# Side-chain edits in a minibinder against lysozyme

The target was lysozyme, with the sequence: MTTATMPCCNALGREIIRAAEGLRLDAYLCPAGIPTIGYGHTGGVKMGDTITREQADFLLSMDLADVERQVASAVKVPLSSNEFAALCSFVFNLGIGRLRGSTLLARLNAGDKVSAAEQFLVWNKSGGKVLPGLAKRREAERALFLTPDQVAA

The starting design was a 66-residue minibinder: DSRDLQEIFYKIYEAIRLGNRKELEKLVKELKKYVKENPGDPDAQQMKISLRFLENYLKDMEKEEQ

Here is the predicted structure of the unmutated complex.
Amino acid sequence: MTTATMPCCNALGREIIRAAEGLRLDAYLCPAGIPTIGYGHTGGVKMGDTITREQADFLLSMDLADVERQVASAVKVPLSSNEFAALCSFVFNLGIGRLRGSTLLARLNAGDKVSAAEQFLVWNKSGGKVLPGLAKRREAERALFLTPDQVAA
Amino acid sequence: DSRDLQEIFYKIYEAIRLGNRKELEKLVKELKKYVKENPGDPDAQQMKISLRFLENYLKDMEKEEQ
Repeated sequence: MTTATMPCCNALGREIIRAAEGLRLDAYLCPAGIPTIGYGHTGGVKMGDTITREQADFLLSMDLADVERQVASAVKVPLSSNEFAALCSFVFNLGIGRLRGSTLLARLNAGDKVSAAEQFLVWNKSGGKVLPGLAKRREAERALFLTPDQVAA
Repeated sequence: DSRDLQEIFYKIYEAIRLGNRKELEKLVKELKKYVKENPGDPDAQQMKISLRFLENYLKDMEKEEQ
């Protein structure tokens, strides 16, 4: 792995994450009872914590740094900036374990990006039920994955 | 100096991306030293909660390496 050239989750991917996670500047309990703050950050959070928007953005970047490394390590084929960002949003939501065990990754690493893109759509459930918010997020991630990067002149 | 803090946080982000625990430890120590040495600096006091998040991340990173 080339550490100095590892890709970053681009602004389009970050926007999917922000829109889906929402922003909370005061600590709250997620449905699983875990103290949470910012854009879904849980590490080291205590109830009563308050952060600024700048701190929430830093926490997002910190959490994405981990995700960026994980995605770069798991994918064995070259990715466009948009493809990488879509996978980062997917892993941010579902975890690297879900990507590693997925048909999505298997097809991607076999070079079949069109087939891999369709696999985003199957990850739309919580507790056995399709959730409209998850379905909308998976569609946005698939659409980003299929969108070519802008060509620099 | 807020410029110095911005540089430290950028380096922290890069250390996390690279999985470089030793560099992250060094940077967290530098940030802790800055906060300790600048008790009247509002930026330093604001950083205390960020330090807790970073120290938690570093502890988790150490567990995974053991």

All structures and binding outcomes described here were predicted by computation, and none was measured experimentally.

## Round 1: leucine 54 to tyrosine

Changing leucine 54 to tyrosine, in the binder's third helix, was predicted to be damaging. Both residues lay against the target's Phe58 and Met62, but the binder's Ile12 lost Phe58, and its Tyr57 moved from target Asp66 to Met62 and Asp63. The larger ring may have displaced its neighbours. The starting sequence remained the working design.

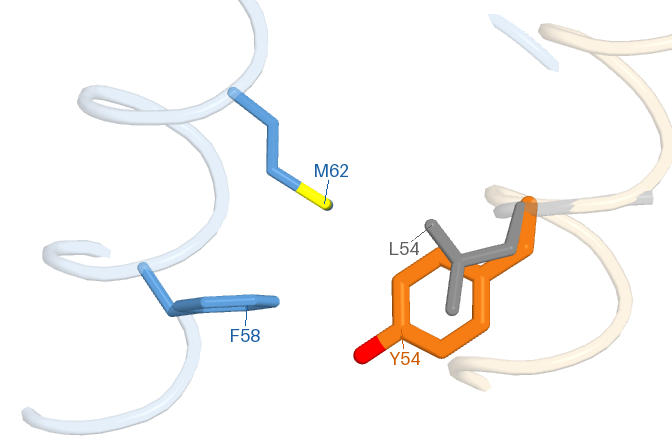
Leucine 54 to tyrosine beside Phe58 and Met62, with the old side chain gray, the new one orange and target residues blue. Here and below, any dashes link polar atoms that lie close in one sampled model; a bond that most other predictions lack is treated as absent in the text.

## Round 2: phenylalanine 53 to glutamate

Predicted binding fell sharply when phenylalanine 53, in the same helix, was changed to glutamate. The ring had rested on the target's His41, Gly44, Val45, Ile51 and Leu59. Glutamate met His41, Gly43 and Met62 instead, and the binder shifted. A charged group probably suited this largely nonpolar site poorly, and the edit was discarded.

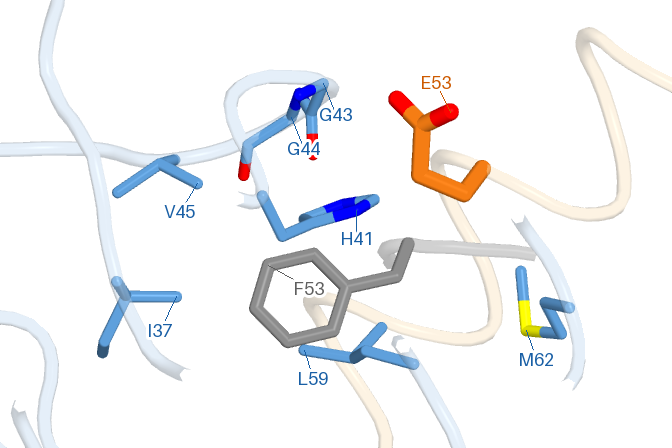
Phenylalanine 53 to glutamate among target His41, Gly43, Val45, Leu59 and Met62.

## Round 3: phenylalanine 9 to methionine

The edit of phenylalanine 9 to methionine, in the first helix, was predicted to stabilize the complex. Methionine kept the contact with target Phe58, and the binder's Tyr57 gained one with Met62. However, binder Tyr13 and Ile16 left target Ala65, and Tyr13 lost its hydrogen bond to Glu68. A flexible nonpolar chain may have fitted Phe58 better than a rigid ring. Met9 entered the working design.

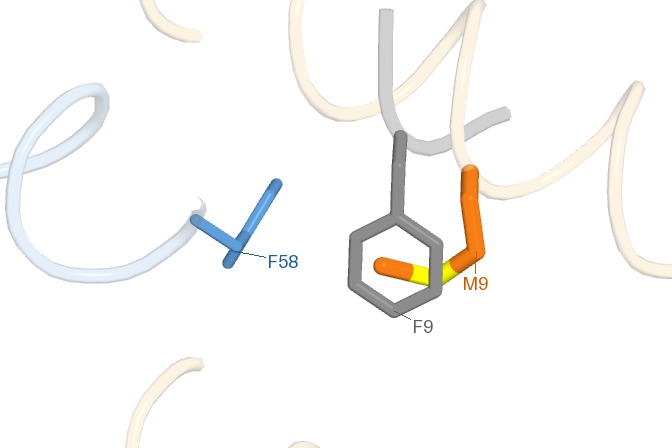
Phenylalanine 9 to methionine beside target Phe58.

## Round 4: isoleucine 49 to valine

Shortening isoleucine 49 to valine in the third helix left predicted binding unchanged. Isoleucine had packed against the target's Asp49 and Ile51, which valine only grazed, so this packing seemed to contribute little. The working design kept isoleucine.

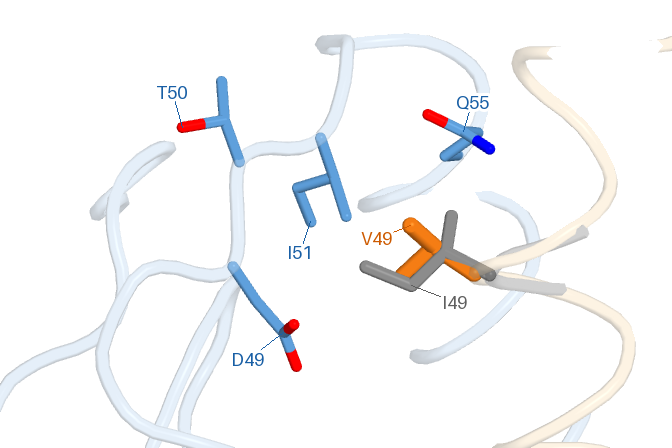
Isoleucine 49 to valine near target Asp49, Thr50 and Ile51.

## Round 5: methionine 9 to arginine and leucine 18 to methionine

Together, methionine 9 to arginine and leucine 18 to methionine were predicted to destabilize the complex. Arg9 still lay against target Phe58 and added a salt bridge to Glu54, while Met18 touched target Thr3 as leucine had. Elsewhere, hydrogen bonds from binder Ser50 to target Gln55 and from binder Tyr57 to target Arg69 disappeared. Neither edit could be blamed individually, and neither was kept.

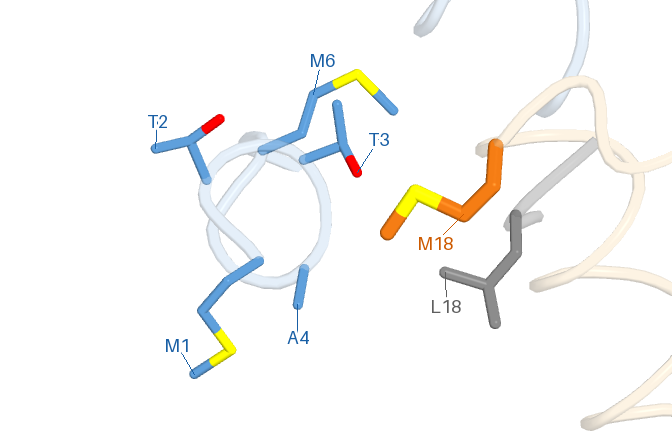
Leucine 18 to methionine near target Thr2, Thr3 and Met6.

## Round 6: tyrosine 13 to tryptophan

Enlarging tyrosine 13 to tryptophan in the first helix was predicted to be tolerated. Either ring rested on the target's Ser61, and the extra bulk found no new partner. Tyrosine was retained.

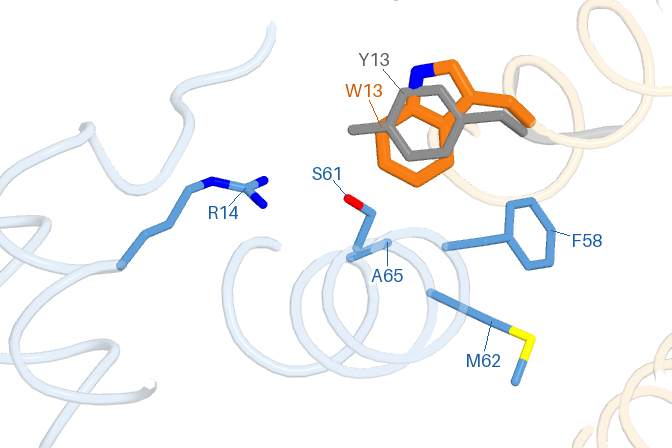
Tyrosine 13 to tryptophan near target Phe58, Ser61 and Ala65.

## Round 7: glycine 19 to phenylalanine and glutamine 46 to leucine

Pairing glycine 19 to phenylalanine with glutamine 46 to leucine made no appreciable difference to predicted binding. In a binder loop, Phe19 packed against target Arg69, which glycine had scarcely reached. In the third helix, Leu46 added contact with target Thr52 and preserved the backbone hydrogen bond to Gln55. The added packing brought no net benefit, and the working design stood.

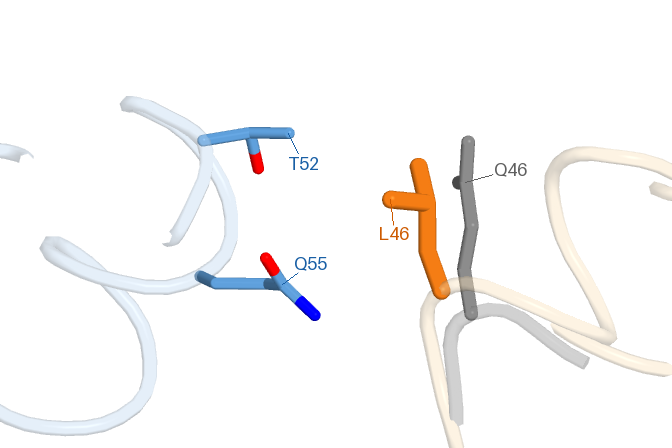
Glutamine 46 to leucine beside target Thr52 and Gln55.

## Round 8: arginine 52 to phenylalanine

Changing arginine 52 to phenylalanine in the third helix was predicted to be severely damaging. Arginine had formed a salt bridge with target Asp49 and a hydrogen bond to the backbone of Gly44, while lying against Lys46 despite their like charges. Phenylalanine merely touched Gly44, and the binder's Leu18 and Ile49 also lost contacts. The polar bonds probably anchored the helix to this target loop, and arginine stayed.

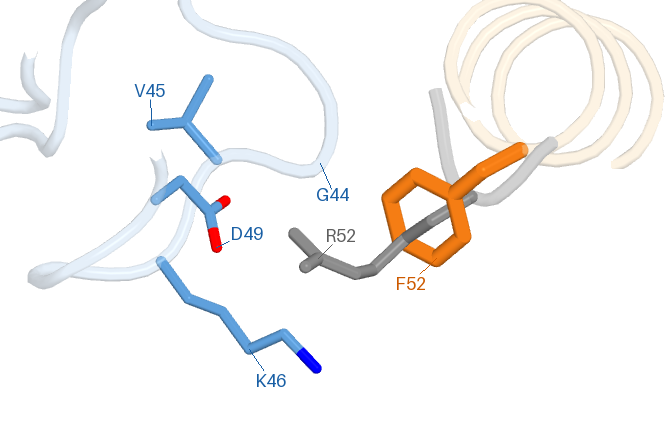
Arginine 52 to phenylalanine beside target Gly44, Lys46 and Asp49.

## Round 9: phenylalanine 53 to glutamine

With phenylalanine 53 changed to glutamine, predicted binding was reduced. Like glutamate, glutamine contacted the target's His41, Gly43 and Met62 in place of Gly44, Val45, Ile51 and Leu59. Because glutamine is neutral, the loss suggested that polarity itself was unwelcome, with charge perhaps adding to the cost. The edit was dropped.

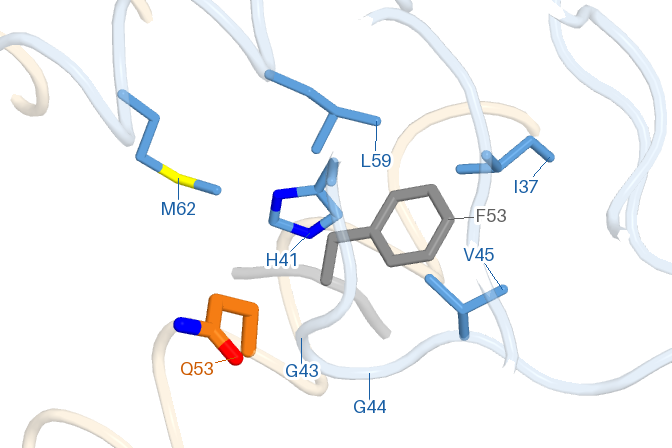
Phenylalanine 53 to glutamine among target His41, Gly43, Val45, Leu59 and Met62.

## Round 10: methionine 9 to alanine and asparagine 56 to tyrosine

The combination of methionine 9 to alanine and asparagine 56 to tyrosine was predicted to be damaging. Alanine hardly reached target Phe58, while Tyr56, in the third helix, covered target Gly43 and Gly44 as asparagine had. Weaker packing on Phe58 was a plausible cause, although the edits were not separated. Both were set aside.

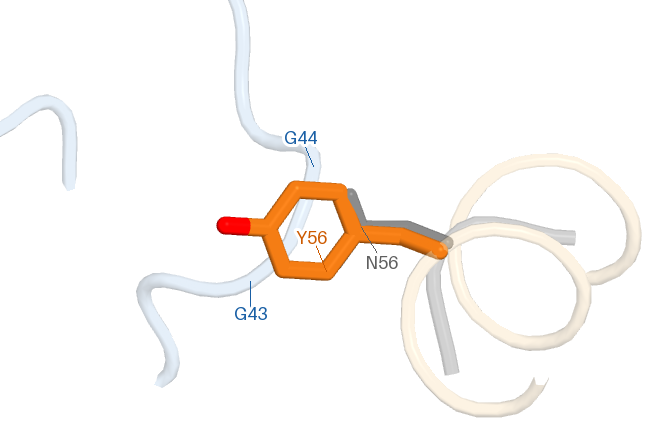
Asparagine 56 to tyrosine beside target Gly43 and Gly44.

## Round 11: tyrosine 13 to alanine and isoleucine 49 to valine

Trimming tyrosine 13 to alanine and isoleucine 49 to valine was predicted to be tolerated. Ala13 gave up target Ser61 and only brushed Phe58, and Val49 again made marginal contact around target Asp49. Since valine alone had been neutral, the ring at position 13 appeared dispensable too. The working design was unaltered.

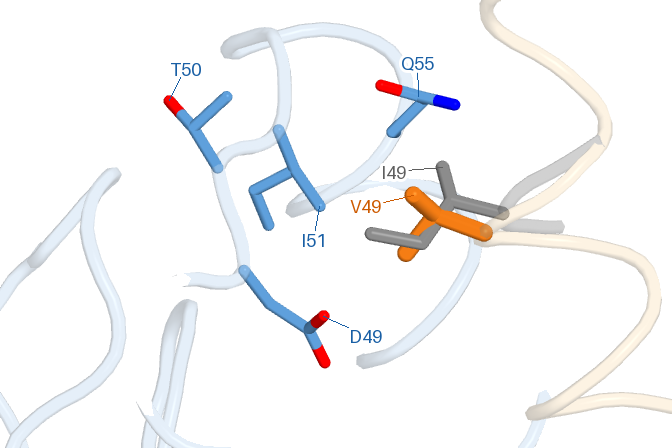
Isoleucine 49 to valine near target Asp49, Thr50 and Ile51.

## Round 12: glutamate 14 to leucine

Predicted binding held steady when glutamate 14, in the first helix, was changed to leucine. Glutamate had touched target Thr3, whereas leucine had no consistent partner, suggesting that the contact was peripheral. The edit was not carried forward.

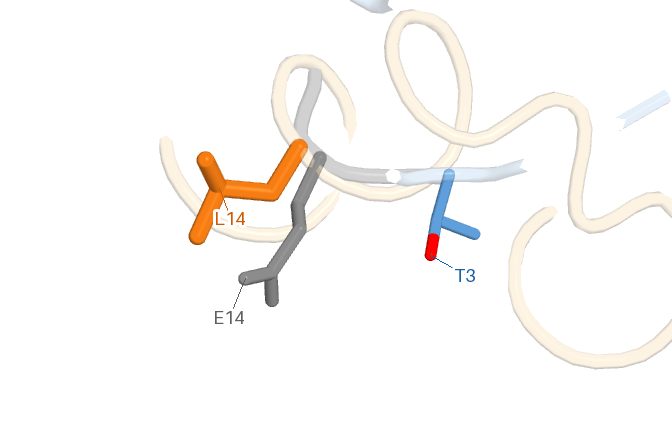
Glutamate 14 to leucine near target Thr3.

## Round 13: arginine 17 to threonine and arginine 52 to glutamate

Changing arginine 17 to threonine and arginine 52 to glutamate was predicted to destabilize the complex greatly. Arg17, in the first helix, had hydrogen-bonded to the backbone of target Thr3 and Met6, and Arg52 had paired with target Asp49. Glutamate might have repelled that aspartate, but the variant could not be placed reliably on the target, so its contacts were unknown. Both arginines were retained.

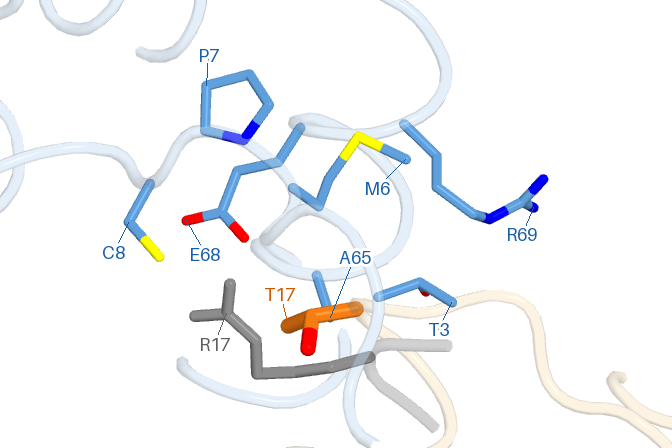
Arginine 17 to threonine, shown with target Thr3, Met6, Glu68 and Arg69.

## Round 14: methionine 9 to tyrosine

Methionine 9 to tyrosine reduced predicted binding. Tyrosine still met target Phe58, and binder Tyr13 regained Ala65 and Glu68. However, binder Tyr57 lost target Met62, and binder Ile49 lost Asp49 and Ile51. This partly reversed round 3, again suggesting that a ring fitted less well here. Methionine stayed.

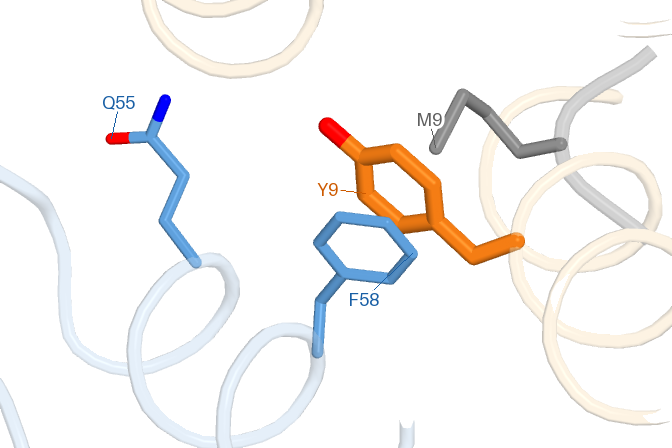
Methionine 9 to tyrosine near target Gln55 and Phe58.

## Round 15: arginine 17 to tyrosine

The edit of arginine 17 to tyrosine was predicted to be damaging. Tyrosine packed against the target's Met6, Pro7, Ala65 and Glu68 and hydrogen-bonded to the backbone of Pro7, but arginine's bonds to the backbone of Thr3 and Met6 were gone. Broader packing apparently could not replace a long, positively charged hydrogen-bond donor, and the edit was discarded.

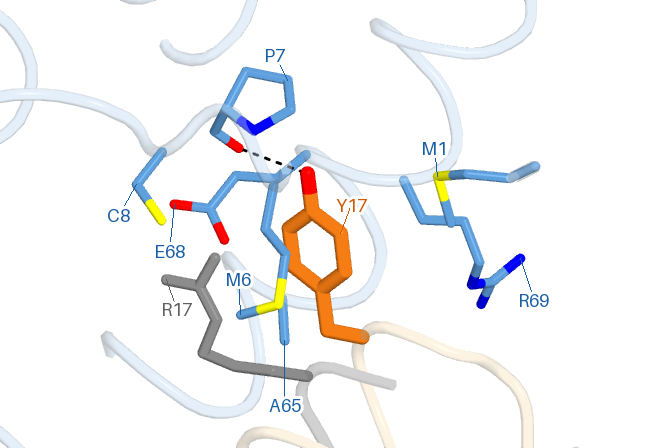
Arginine 17 to tyrosine among target Met6, Pro7, Ala65 and Glu68.

## Round 16: arginine 17 to serine and phenylalanine 53 to leucine

Predicted binding was reduced by arginine 17 to serine together with phenylalanine 53 to leucine. Serine lost the hydrogen bonds to target Thr3 and Met6 and only skimmed Arg69. Leucine kept target Gly44, Val45 and Leu59, though not Ile51. Serine made the greater change in contacts, but this round could not apportion the cost. Neither edit was adopted.

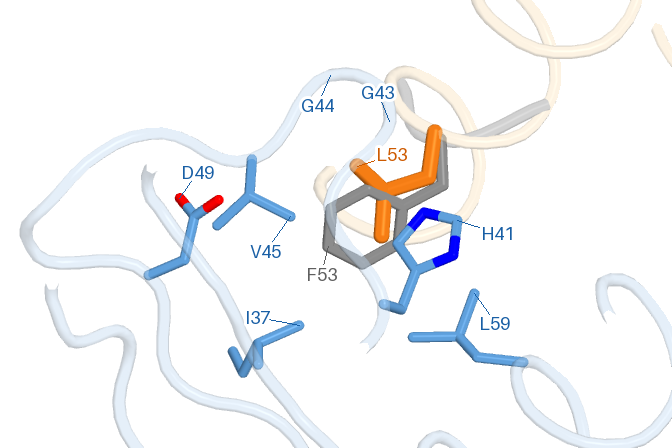
Phenylalanine 53 to leucine among target Gly44, Val45 and Leu59.

## Round 17: glutamine 46 to asparagine and serine 50 to isoleucine

Changing glutamine 46 to asparagine and serine 50 to isoleucine, both in the third helix, was predicted to be advantageous. Asn46 preserved the backbone hydrogen bond to target Gln55. Ile50 exchanged serine's hydrogen bond to Gln55 for packing against Gln55 and Phe58. Covering more of the target's aromatic ring may have helped, although neither edit was tested alone. Both joined the working design.

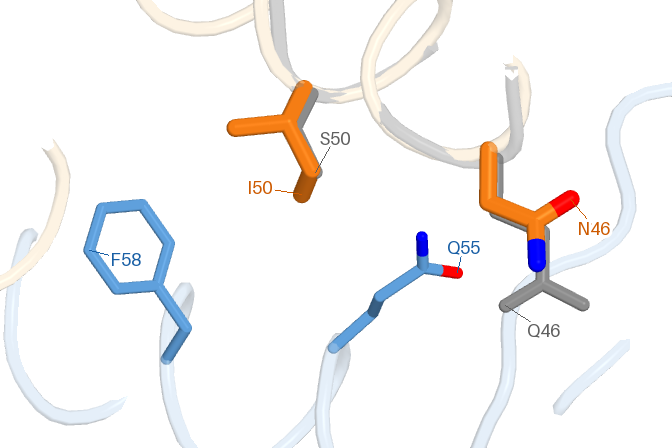
Glutamine 46 to asparagine and serine 50 to isoleucine beside target Gln55 and Phe58.

## Round 18: phenylalanine 53 to leucine

On its own, phenylalanine 53 to leucine was predicted to be tolerated. Leucine lost target His41 but held Gly44, Val45 and Leu59, and the binder's Ile50 now reached Leu59 as well. A nonpolar side chain thus seemed sufficient. This pointed to Ser17 as the liability in round 16, although the working design had since changed. Phenylalanine was kept.

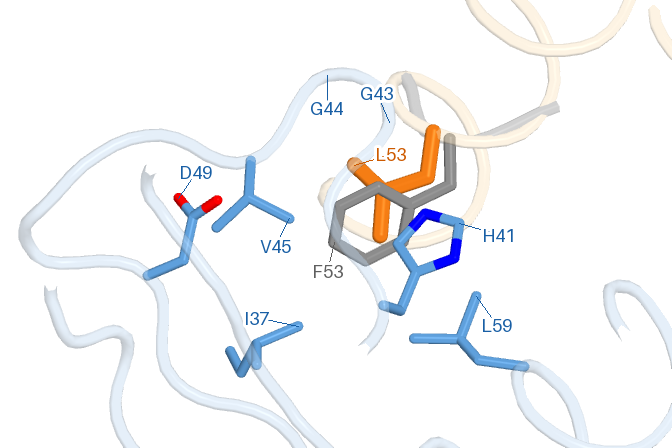
Phenylalanine 53 to leucine among target His41, Gly44, Val45 and Leu59.

## The final design

The best design carried phenylalanine 9 to methionine, glutamine 46 to asparagine and serine 50 to isoleucine. Its interface was modelled with confidence, and its predicted binding was improved over the start.

Its sequence was: DSRDLQEIMYKIYEAIRLGNRKELEKLVKELKKYVKENPGDPDAQNMKIILRFLENYLKDMEKEEQ

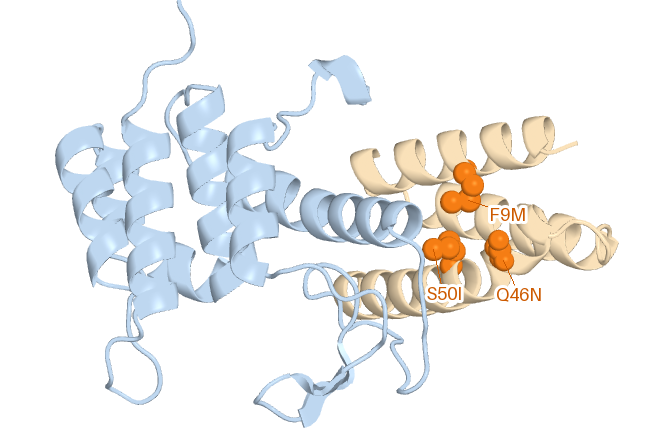
The final complex, with the target pale blue, the binder pale orange and side chains that differ from the start as orange spheres.

## What the predictions favored against this lysozyme

The predictions favored nonpolar, non-aromatic side chains around the target's Phe58. Methionine did better than phenylalanine or tyrosine at binder position 9, and leucine better than tyrosine at 54. Isoleucine at 50 also suited this patch, though it was tested only with Asn46. Binder position 53, against target Val45 and Leu59, called for a nonpolar residue such as phenylalanine or leucine, with glutamine and especially glutamate to be avoided.

Arginine was favored at two binder positions flanking this core. Arg52 engaged target Asp49 and the backbone of Gly44, while Arg17 bonded to the backbone of target Thr3 and, in the final model, paired with Glu68. Every variant lacking either arginine had reduced predicted binding, including those that simply substituted an aromatic ring.

Binder positions 13, 14 and 49 tolerated the edits tried, and added packing at 19 and 46 together gave no gain. Overall, the predictions favored keeping both arginines and fitting nonpolar side chains closely to the patch between them, without adding bulk for its own sake.